How does an antibody hold a greasy, flexible chain end? Its side chains need a nonpolar cover, while its exposed backbone needs hydrogen-bond partners. That was the problem posed by this site on a hemerythrin domain-containing protein from a Nitrospinota bacterium. All structures and binding effects here are model predictions, and none came from experiment.

Target sequence: MKRSQELIRFSREHHPALVLARRVKLNAPGGGVFKRLAGEFPAKWKKEIAPHFAEEERSILPRLVAAGATELAERLQRDHAELRRLSTQAMGGDAAALKEFGKLIYDHIRFEERVLFPYYEKLTGLF

Starting antibody Fv: VH: EVQLVQSGAEVKKPGESLKISCKGSGYTLTDRPIHWVRQAPGQRLEWMGSIDPEDGETAYNQKFKDRFVFSLDTSVSTAYLQISSLKAEDTAVYYCARDSHDKKVYWGQGTTVTVSS VL: DIQMTQSPSSVSASVGDRVTITCSASQGIAFHLNWYQQKPGKAPKLLIYHVDNLQSGVPSRFSGSGSGTDFTLTISSLQPEDFATYYCQYLLNGIATFGGGTKLEIK

Co-folded model of the target and the binder:
Amino acid sequence: MKRSQELIRFSREHHPALVLARRVKLNAPGGGVFKRLAGEFPAKWKKEIAPHFAEEERSILPRLVAAGATELAERLQRDHAELRRLSTQAMGGDAAALKEFGKLIYDHIRFEERVLFPYYEKLTGLF
Amino acid sequence: EVQLVQSGAEVKKPGESLKISCKGSGYTLTDRPIHWVRQAPGQRLEWMGSIDPEDGETAYNQKFKDRFVFSLDTSVSTAYLQISSLKAEDTAVYYCARDSHDKKVYWGQGTTVTVSS
Amino acid sequence: DIQMTQSPSSVSASVGDRVTITCSASQGIAFHLNWYQQKPGKAPKLLIYHVDNLQSGVPSRFSGSGSGTDFTLTISSLQPEDFATYYCQYLLNGIATFGGGTKLEIK
Repeated sequence: MKRSQELIRFSREHHPALVLARRVKLNAPGGGVFKRLAGEFPAKWKKEIAPHFAEEERSILPRLVAAGATELAERLQRDHAELRRLSTQAMGGDAAALKEFGKLIYDHIRFEERVLFPYYEKLTGLF
Repeated sequence: EVQLVQSGAEVKKPGESLKISCKGSGYTLTDRPIHWVRQAPGQRLEWMGSIDPEDGETAYNQKFKDRFVFSLDTSVSTAYLQISSLKAEDTAVYYCARDSHDKKVYWGQGTTVTVSS
Repeated sequence: DIQMTQSPSSVSASVGDRVTITCSASQGIAFHLNWYQQKPGKAPKLLIYHVDNLQSGVPSRFSGSGSGTDFTLTISSLQPEDFATYYCQYLLNGIATFGGGTKLEIK
């Protein structure tokens, strides 16, 4: 599927987050791999994931709101808010929160790739 | 390089039919709709409608629903506008256009149609 | 259903002048407003998309502004090559409506 450069960039940024989600899914919270993931998570959140959410909220969200795409705008905001809440808990050492973060970010990325981005491409077309 | 090249000017009599072609190059015709726009002499641009090359779906401006037919031949990257039962008021320049994912819009050079008795 | 009203219908100005063309929509259209330039015998050329985004290759003397129902195209210092007709265009979900046009004549 061909997309604008803006959305291609967002889609490329989704790949590392999907890798994180899979690794969190496949490893038990008490295990060594999971503990290493938990140790790496704060940097991944701060340097990659949080800026990605902020940029989507800056560039995509206002156009959804202006177009009256209320359900999509609300889903984007709700998912981001919950993922931020879970990230805070995970960085505080809550293994269950990191597990839930992995589950939610996978579902959120699927929503963006399958529903939000196709809609946004049509919304911002020039003919 | 993306380019839309339209068929040449036509002089017709009322009641006749014509078919304007719009051939794309430098890309496949399969990823963005082709739009048709009319401009009568001295008048504003009028959007006539579109056809989506992925599924052949059309959308028509209500003004142009009855005598105007859009079609595609994706094997030769060409869109068509067919006008039947020509009237003097169909005298105009007809444009095809499409956008791109990189925020560009491509226009054909226009096809001048003159309908006179 | 949305009507686009441009004003003035024509304007005559000198090289170096600041020229302003306005476009009003019958209802709010958010960011769905583009500006085109058309010279006689030529296809339209996109100048500005989504209110205020200058198309690649368009001189910086062109700018767009506005919100809601009222939008403006400005040429900050008119050049001889700017003689043309200018159209605003509303576009949503692949359905377009053009304004009536503004003919810019150079004195």

Numbering is sequential along each chain. Binder residues are marked heavy or light, and unmarked residues belong to the target. At the start, the target's terminal Leu126 and Phe127 lay between the two antibody chains.

The first mutation was heavy Asp99Gly, in CDR-H3, where the aspartate packed against Leu126 and Phe127 and hydrogen-bonded to their backbone. The calculation was indifferent. Glycine hardly reached either residue, but heavy Arg32 took over the backbone bonds, which may have offset the loss.

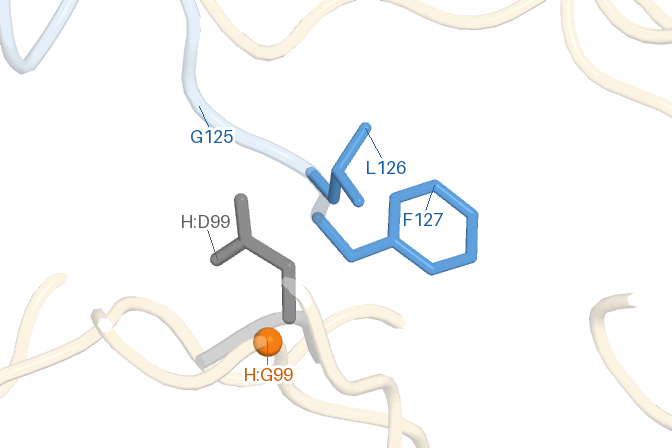
Heavy Asp99Gly beside Gly125, Leu126 and Phe127, with the old side chain gray, the new one orange and target residues blue. Here and below, any dashes link polar atoms that lie close in one sampled model; a bond that most other predictions lack is treated as absent in the text.

Light Asn93Lys changed a CDR-L3 residue with no lasting target contact. It was favored by the calculation and became the running best. The lysine made no steady contact either, but light Asn34 gained a bond to the Leu126 backbone and light Phe98 met Phe127, so the benefit was probably indirect.

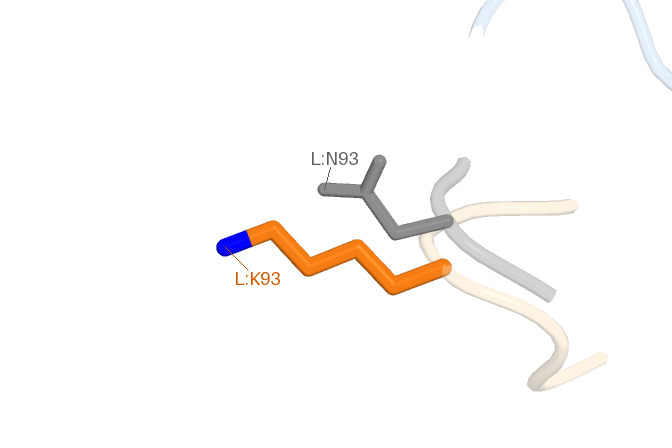
Light Asn93Lys, with no target residue near enough to draw.

Next, heavy Asp99Glu came with light Ala30Phe, Phe31Leu and His50Asp. Besides the aspartate's hold on the tail, light Ala30 grazed Ala66 and Ala67, light Phe31 lay against Arg63 and Leu123, and light His50 against Thr124 and Leu126. The calculation strongly disfavored the set and found no reliable binding mode. Added acid beside Leu126 may have hurt, though no mutation could be blamed individually.

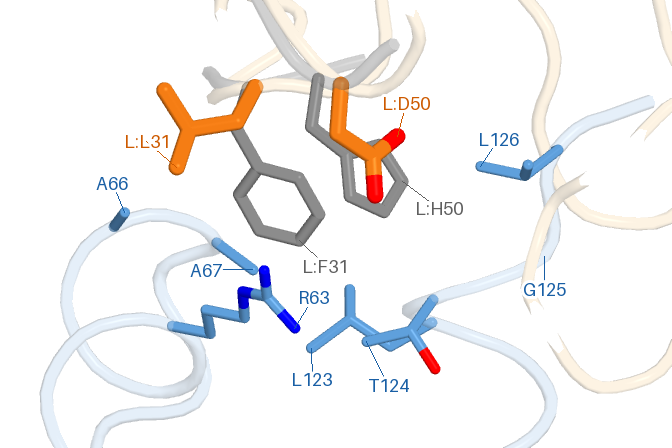
Light His50Asp and Phe31Leu overlaid on the earlier pose, near Arg63, Leu123, Thr124 and Leu126.

Heavy Ala97Leu enlarged a CDR-H3 residue touching Phe127. It was neither favored nor disfavored, and was not kept. Leucine still met the ring and light Tyr36 joined it, while heavy Asp99 and Trp107 lost their packing there, suggesting an even trade.

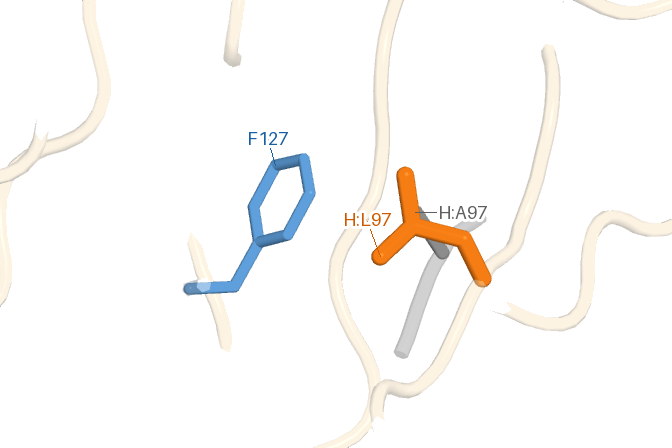
Heavy Ala97Leu next to Phe127.

Another variant combined heavy Asp31His, Ala97Val and Asp99Ile with light Tyr49Pro. The old residues, respectively, brushed Lys2, touched Phe127, bonded to the tail backbone and covered Leu126. This was strongly disfavored, and the model could not place the complex with confidence. Proline may have distorted the framework strand, or the branched side chains may have crowded the tail.

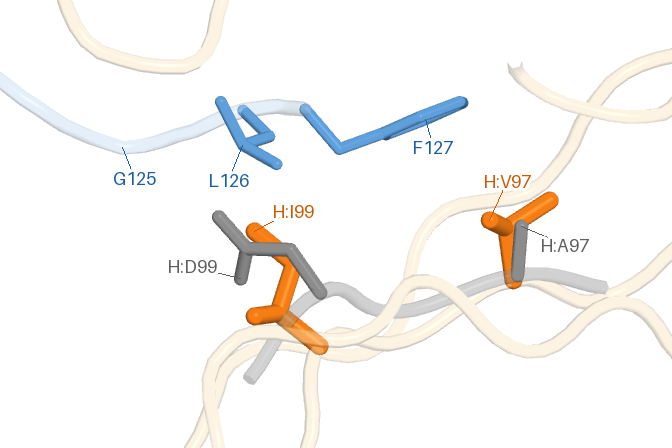
Heavy Asp99Ile and Ala97Val overlaid on the earlier pose, beside Gly125, Leu126 and Phe127.

Heavy His101Asn was then tried with light His32Leu, Leu91Lys and Leu92Gly. Heavy His101 contacted Lys2, Arg3 and Glu121, light His32 touched Leu123, light Leu91 packed against Leu126 and Phe127, and light Leu92 had no steady partner. The calculation favored this variant, making it the running best.

Heavy Asn101 kept a bond to the Lys2 backbone and touched Ser4, and light Leu32 stayed on Leu123. Light Lys91 packed along Gly125 to Phe127 and bonded to the backbone of Lys122 and Leu123. Lysine plausibly suited this spot because its hydrocarbon stem can cover the tail while its amine meets carbonyls at the helix end, but its contribution was not isolated.

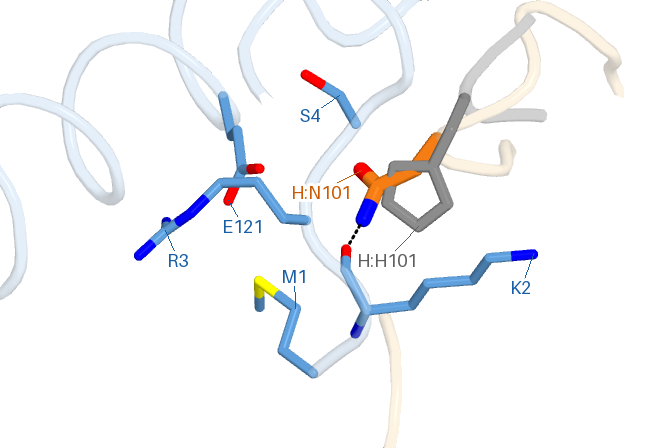
Heavy His101Asn among Met1, Lys2, Arg3, Ser4 and Glu121.

Heavy Asp99Phe, light Leu32Trp and light Tyr49Phe changed residues that contacted the tail backbone, Leu123 and Leu126, respectively. They were heavily disfavored, leaving no trustworthy pose. Two larger aromatic side chains may have been more than the cleft could hold.

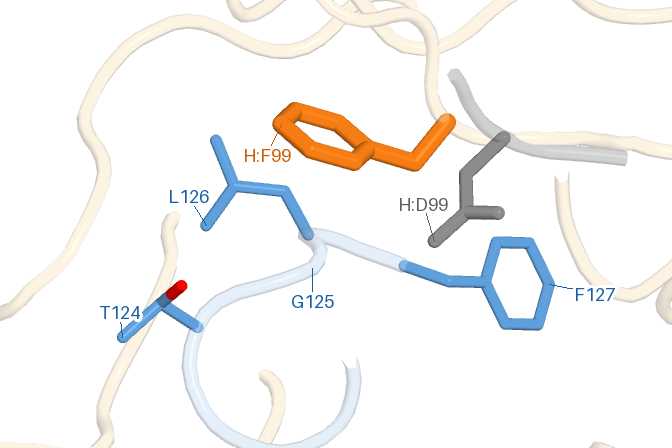
Heavy Asp99Phe beside Thr124, Gly125, Leu126 and Phe127.

The heavy chain next received Arg32Gln, Ala97Asp, Asp99Gly and Val105Glu. Its Arg32 only skimmed Glu121 and Gly125, whereas the other three all touched Phe127. The calculation strongly disfavored the result. The pose shifted, and although heavy Gln32 bonded to the Phe127 backbone, heavy Asp97 and Glu105 made little or no contact and heavy His35 and Val37 lost the ring. Carboxylates in a nonpolar pocket were the likely problem, since burying them means stripping away their water.

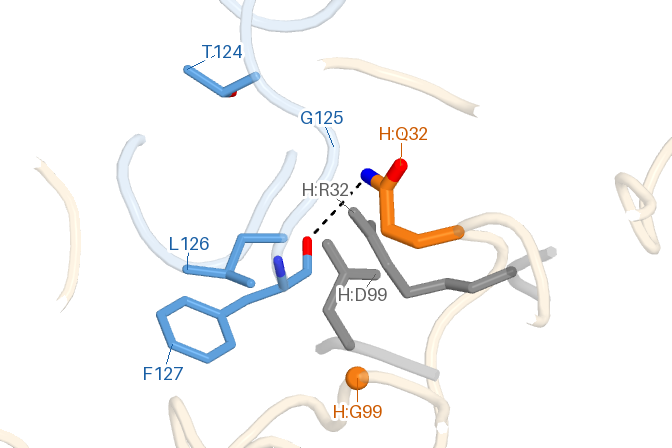
Heavy Arg32Gln and Asp99Gly near Thr124 to Phe127, with the old binder overlaid on the new pose.

Light Tyr49Arg replaced a framework ring resting on Leu126, and was disfavored. Arginine still touched Leu126, but heavy Lys103 lost that contact, and both it and light His50 lost bonds to the Thr124 backbone. Repulsion between the arginine and heavy Lys103 was one possible cause.

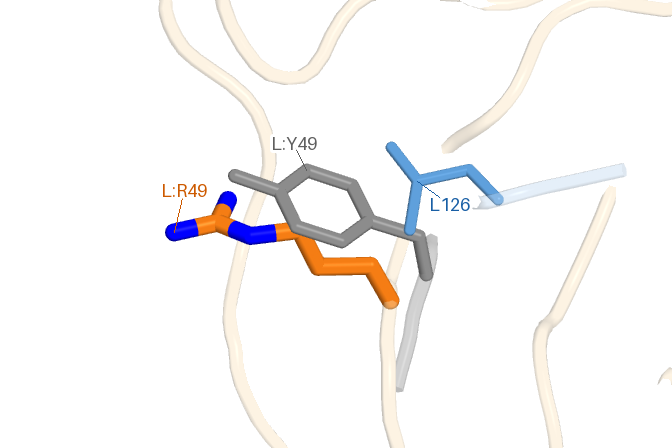
Light Tyr49Arg against Leu126.

Heavy Asp99Gly then returned alone, with the aspartate still packing along the tail and bonding to its backbone. This time the calculation favored it, and it joined the running best. Glycine scarcely touched Phe127, but heavy Trp47 reached the ring and heavy Arg32 engaged Met1 and the Lys2 backbone. The extra room apparently paid off only after the surrounding residues had changed.

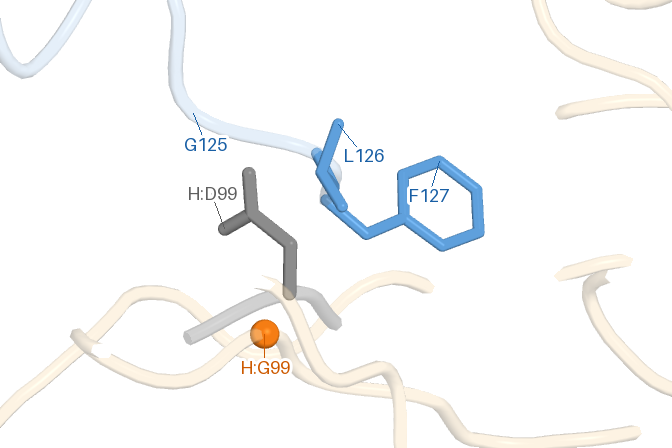
Heavy Asp99Gly beside Gly125, Leu126 and Phe127.

Heavy Arg32Thr and Asn101Asp were combined with light Lys91Asp and Gly92Tyr. The two heavy residues held the target's N-terminus, with the arginine also pairing with Glu121. Light Lys91 gripped the tail, and light Gly92 brushed Lys122. The variant was strongly disfavored. Heavy Asp101 formed a salt bridge with Lys2 and light Tyr92 met Leu123, but heavy Thr32 made no steady contact and light Asp91 held only Phe127. Losing the reach of both long, basic side chains probably outweighed the gains.

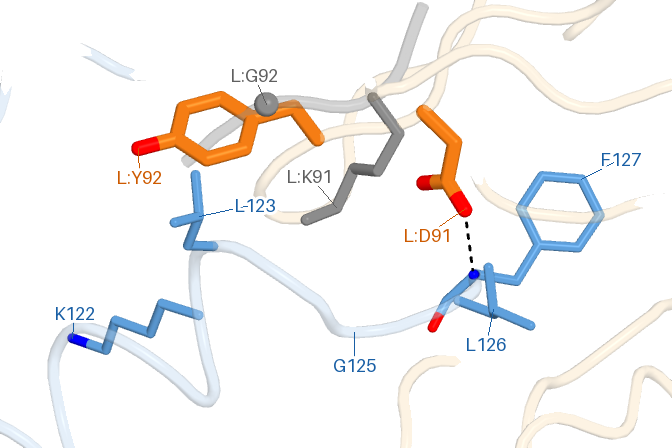
Light Lys91Asp and Gly92Tyr near Lys122, Leu123 and Gly125 to Phe127.

Then came heavy His35Ile, Arg98Trp and Asn101Tyr with light Lys91Phe. Heavy His35 packed against Phe127 and heavy Arg98 grazed it, while heavy Asn101 and light Lys91 hydrogen-bonded to the target's two ends. The calculation disfavored them. Heavy Ile35 kept Phe127, heavy Trp98 found no partner, heavy Tyr101 spread over Met1 to Ser4 and Glu121, and light Phe91 covered the tail. Both of those rings gave up backbone bonds, which packing perhaps could not replace.

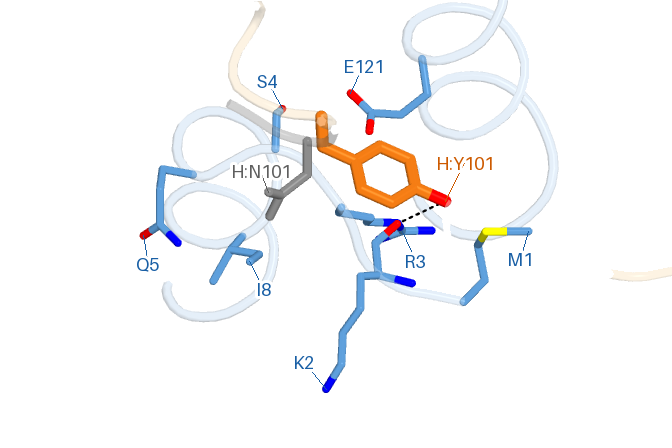
Heavy Asn101Tyr near Met1 to Gln5, Ile8 and Glu121.

Light Tyr49Arg was retried alone, with the tyrosine still on Leu126. It was now strongly disfavored, and no dependable pose emerged. Heavy Lys103 was still present, but the contacts did not explain the larger penalty.

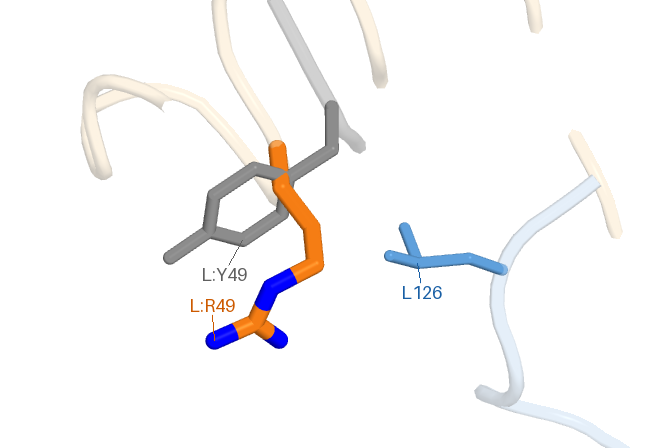
Light Tyr49Arg beside Leu126.

Light Gly92Leu restored the original side chain where glycine just brushed Lys122. The reversal was disfavored by the calculation. Leucine barely reached Leu123, while heavy Arg32 let go of Met1 and Lys2 and heavy Val37 lost Phe127. Glycine may have allowed a better-fitting CDR-L3 shape.

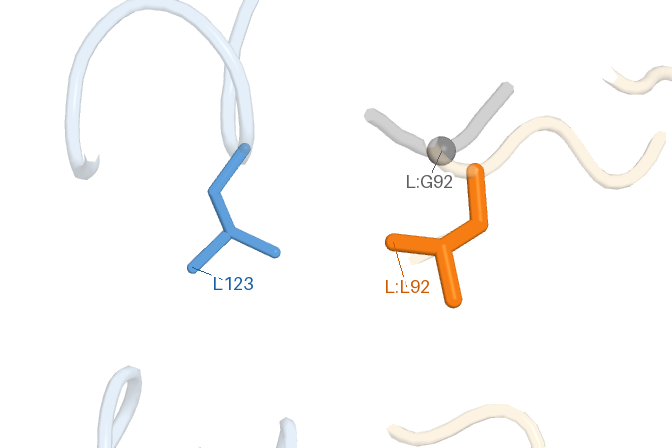
Light Gly92Leu near Leu123.

Light Tyr49Arg appeared again, alongside heavy Lys103Asn and light Gly94Asp. Light Tyr49 and heavy Lys103 both touched Leu126, the lysine also bonded to the Thr124 backbone, and light Gly94 had no steady contact. The calculation favored the trio, which became the running best.

Light Arg49 and heavy Asn103 both packed against Leu126, and light Asp94 stayed clear of the target. Phe127 left heavy Val37, Ala97 and Trp107 and gained backbone bonds from light Tyr36 and Gln89. Removing the lysine may have made the arginine tolerable, although the three effects were not separated.

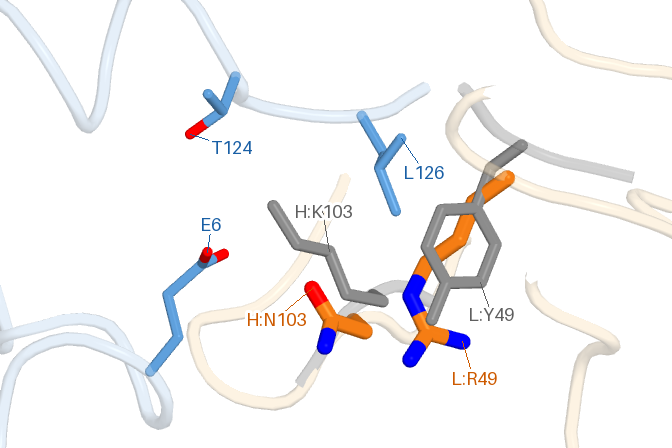
Heavy Lys103Asn and light Tyr49Arg near Glu6, Thr124 and Leu126.

Heavy His35Phe was tried with light Ala30Val, Gly92Trp and Ala96Met. Heavy His35 and light Ala96 lined the Phe127 pocket, light Ala30 touched Ala66, and light Gly92 skimmed Lys122 and Leu123. The set was sharply disfavored, with no credible pose. Every replacement was larger, so crowding was a reasonable guess.

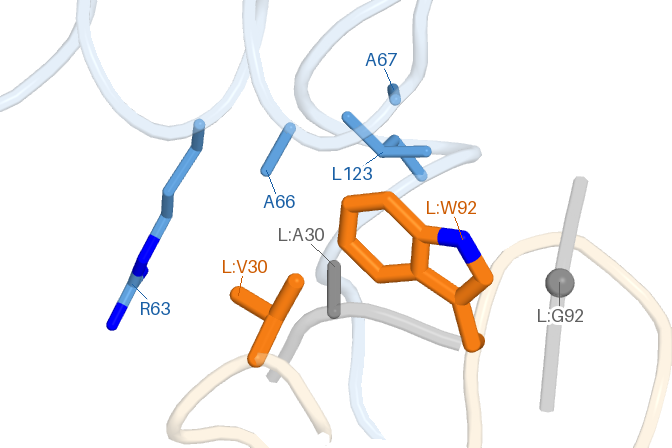
Light Gly92Trp and Ala30Val overlaid on the earlier pose, near Arg63, Ala66, Ala67 and Leu123.

The overall best carried heavy Asp99Gly, His101Asn and Lys103Asn, plus light His32Leu, Tyr49Arg, Leu91Lys, Leu92Gly, Asn93Lys and Gly94Asp. The calculation strongly favored it over the start and modelled its interface with confidence.

Final design: VH: EVQLVQSGAEVKKPGESLKISCKGSGYTLTDRPIHWVRQAPGQRLEWMGSIDPEDGETAYNQKFKDRFVFSLDTSVSTAYLQISSLKAEDTAVYYCARGSNDNKVYWGQGTTVTVSS VL: DIQMTQSPSSVSASVGDRVTITCSASQGIAFLLNWYQQKPGKAPKLLIRHVDNLQSGVPSRFSGSGSGTDFTLTISSLQPEDFATYYCQYKGKDIATFGGGTKLEIK

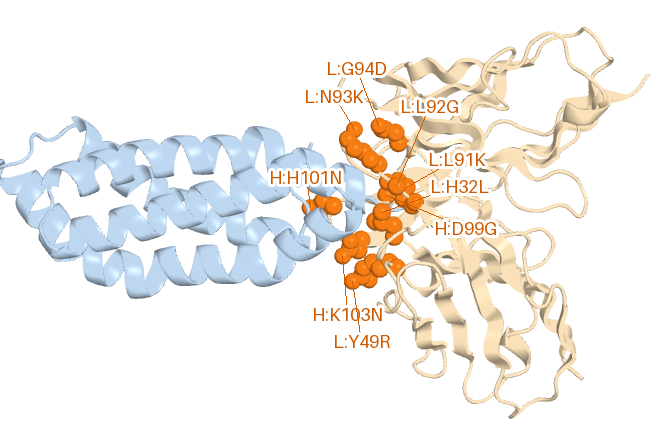
The whole final complex, with the target pale blue, the binder pale orange and side chains that differ from the start as orange spheres.

For this target, the predictions favored a largely nonpolar pocket for Phe127, lined by heavy His35, Trp47 and Val105 and light Ala96 and Phe98, with heavy Gly99 leaving room. Leu126 was covered by heavy Asn103 and Val105 and light Arg49 and His50, and Leu123 by light Leu32. The exposed backbone suited polar side chains: light Tyr36, His50, Gln89 and Lys91 at the tail, and heavy Arg32 and Asn101 at the N-terminus.

The predictions argued against bulk at light 92, and against arginine at light 49 while heavy 103 remained lysine. With less certainty, because the mutations came in groups, they also disfavored new acids around Leu126 and Phe127, several enlargements at once, and trading backbone hydrogen bonds for aromatic packing.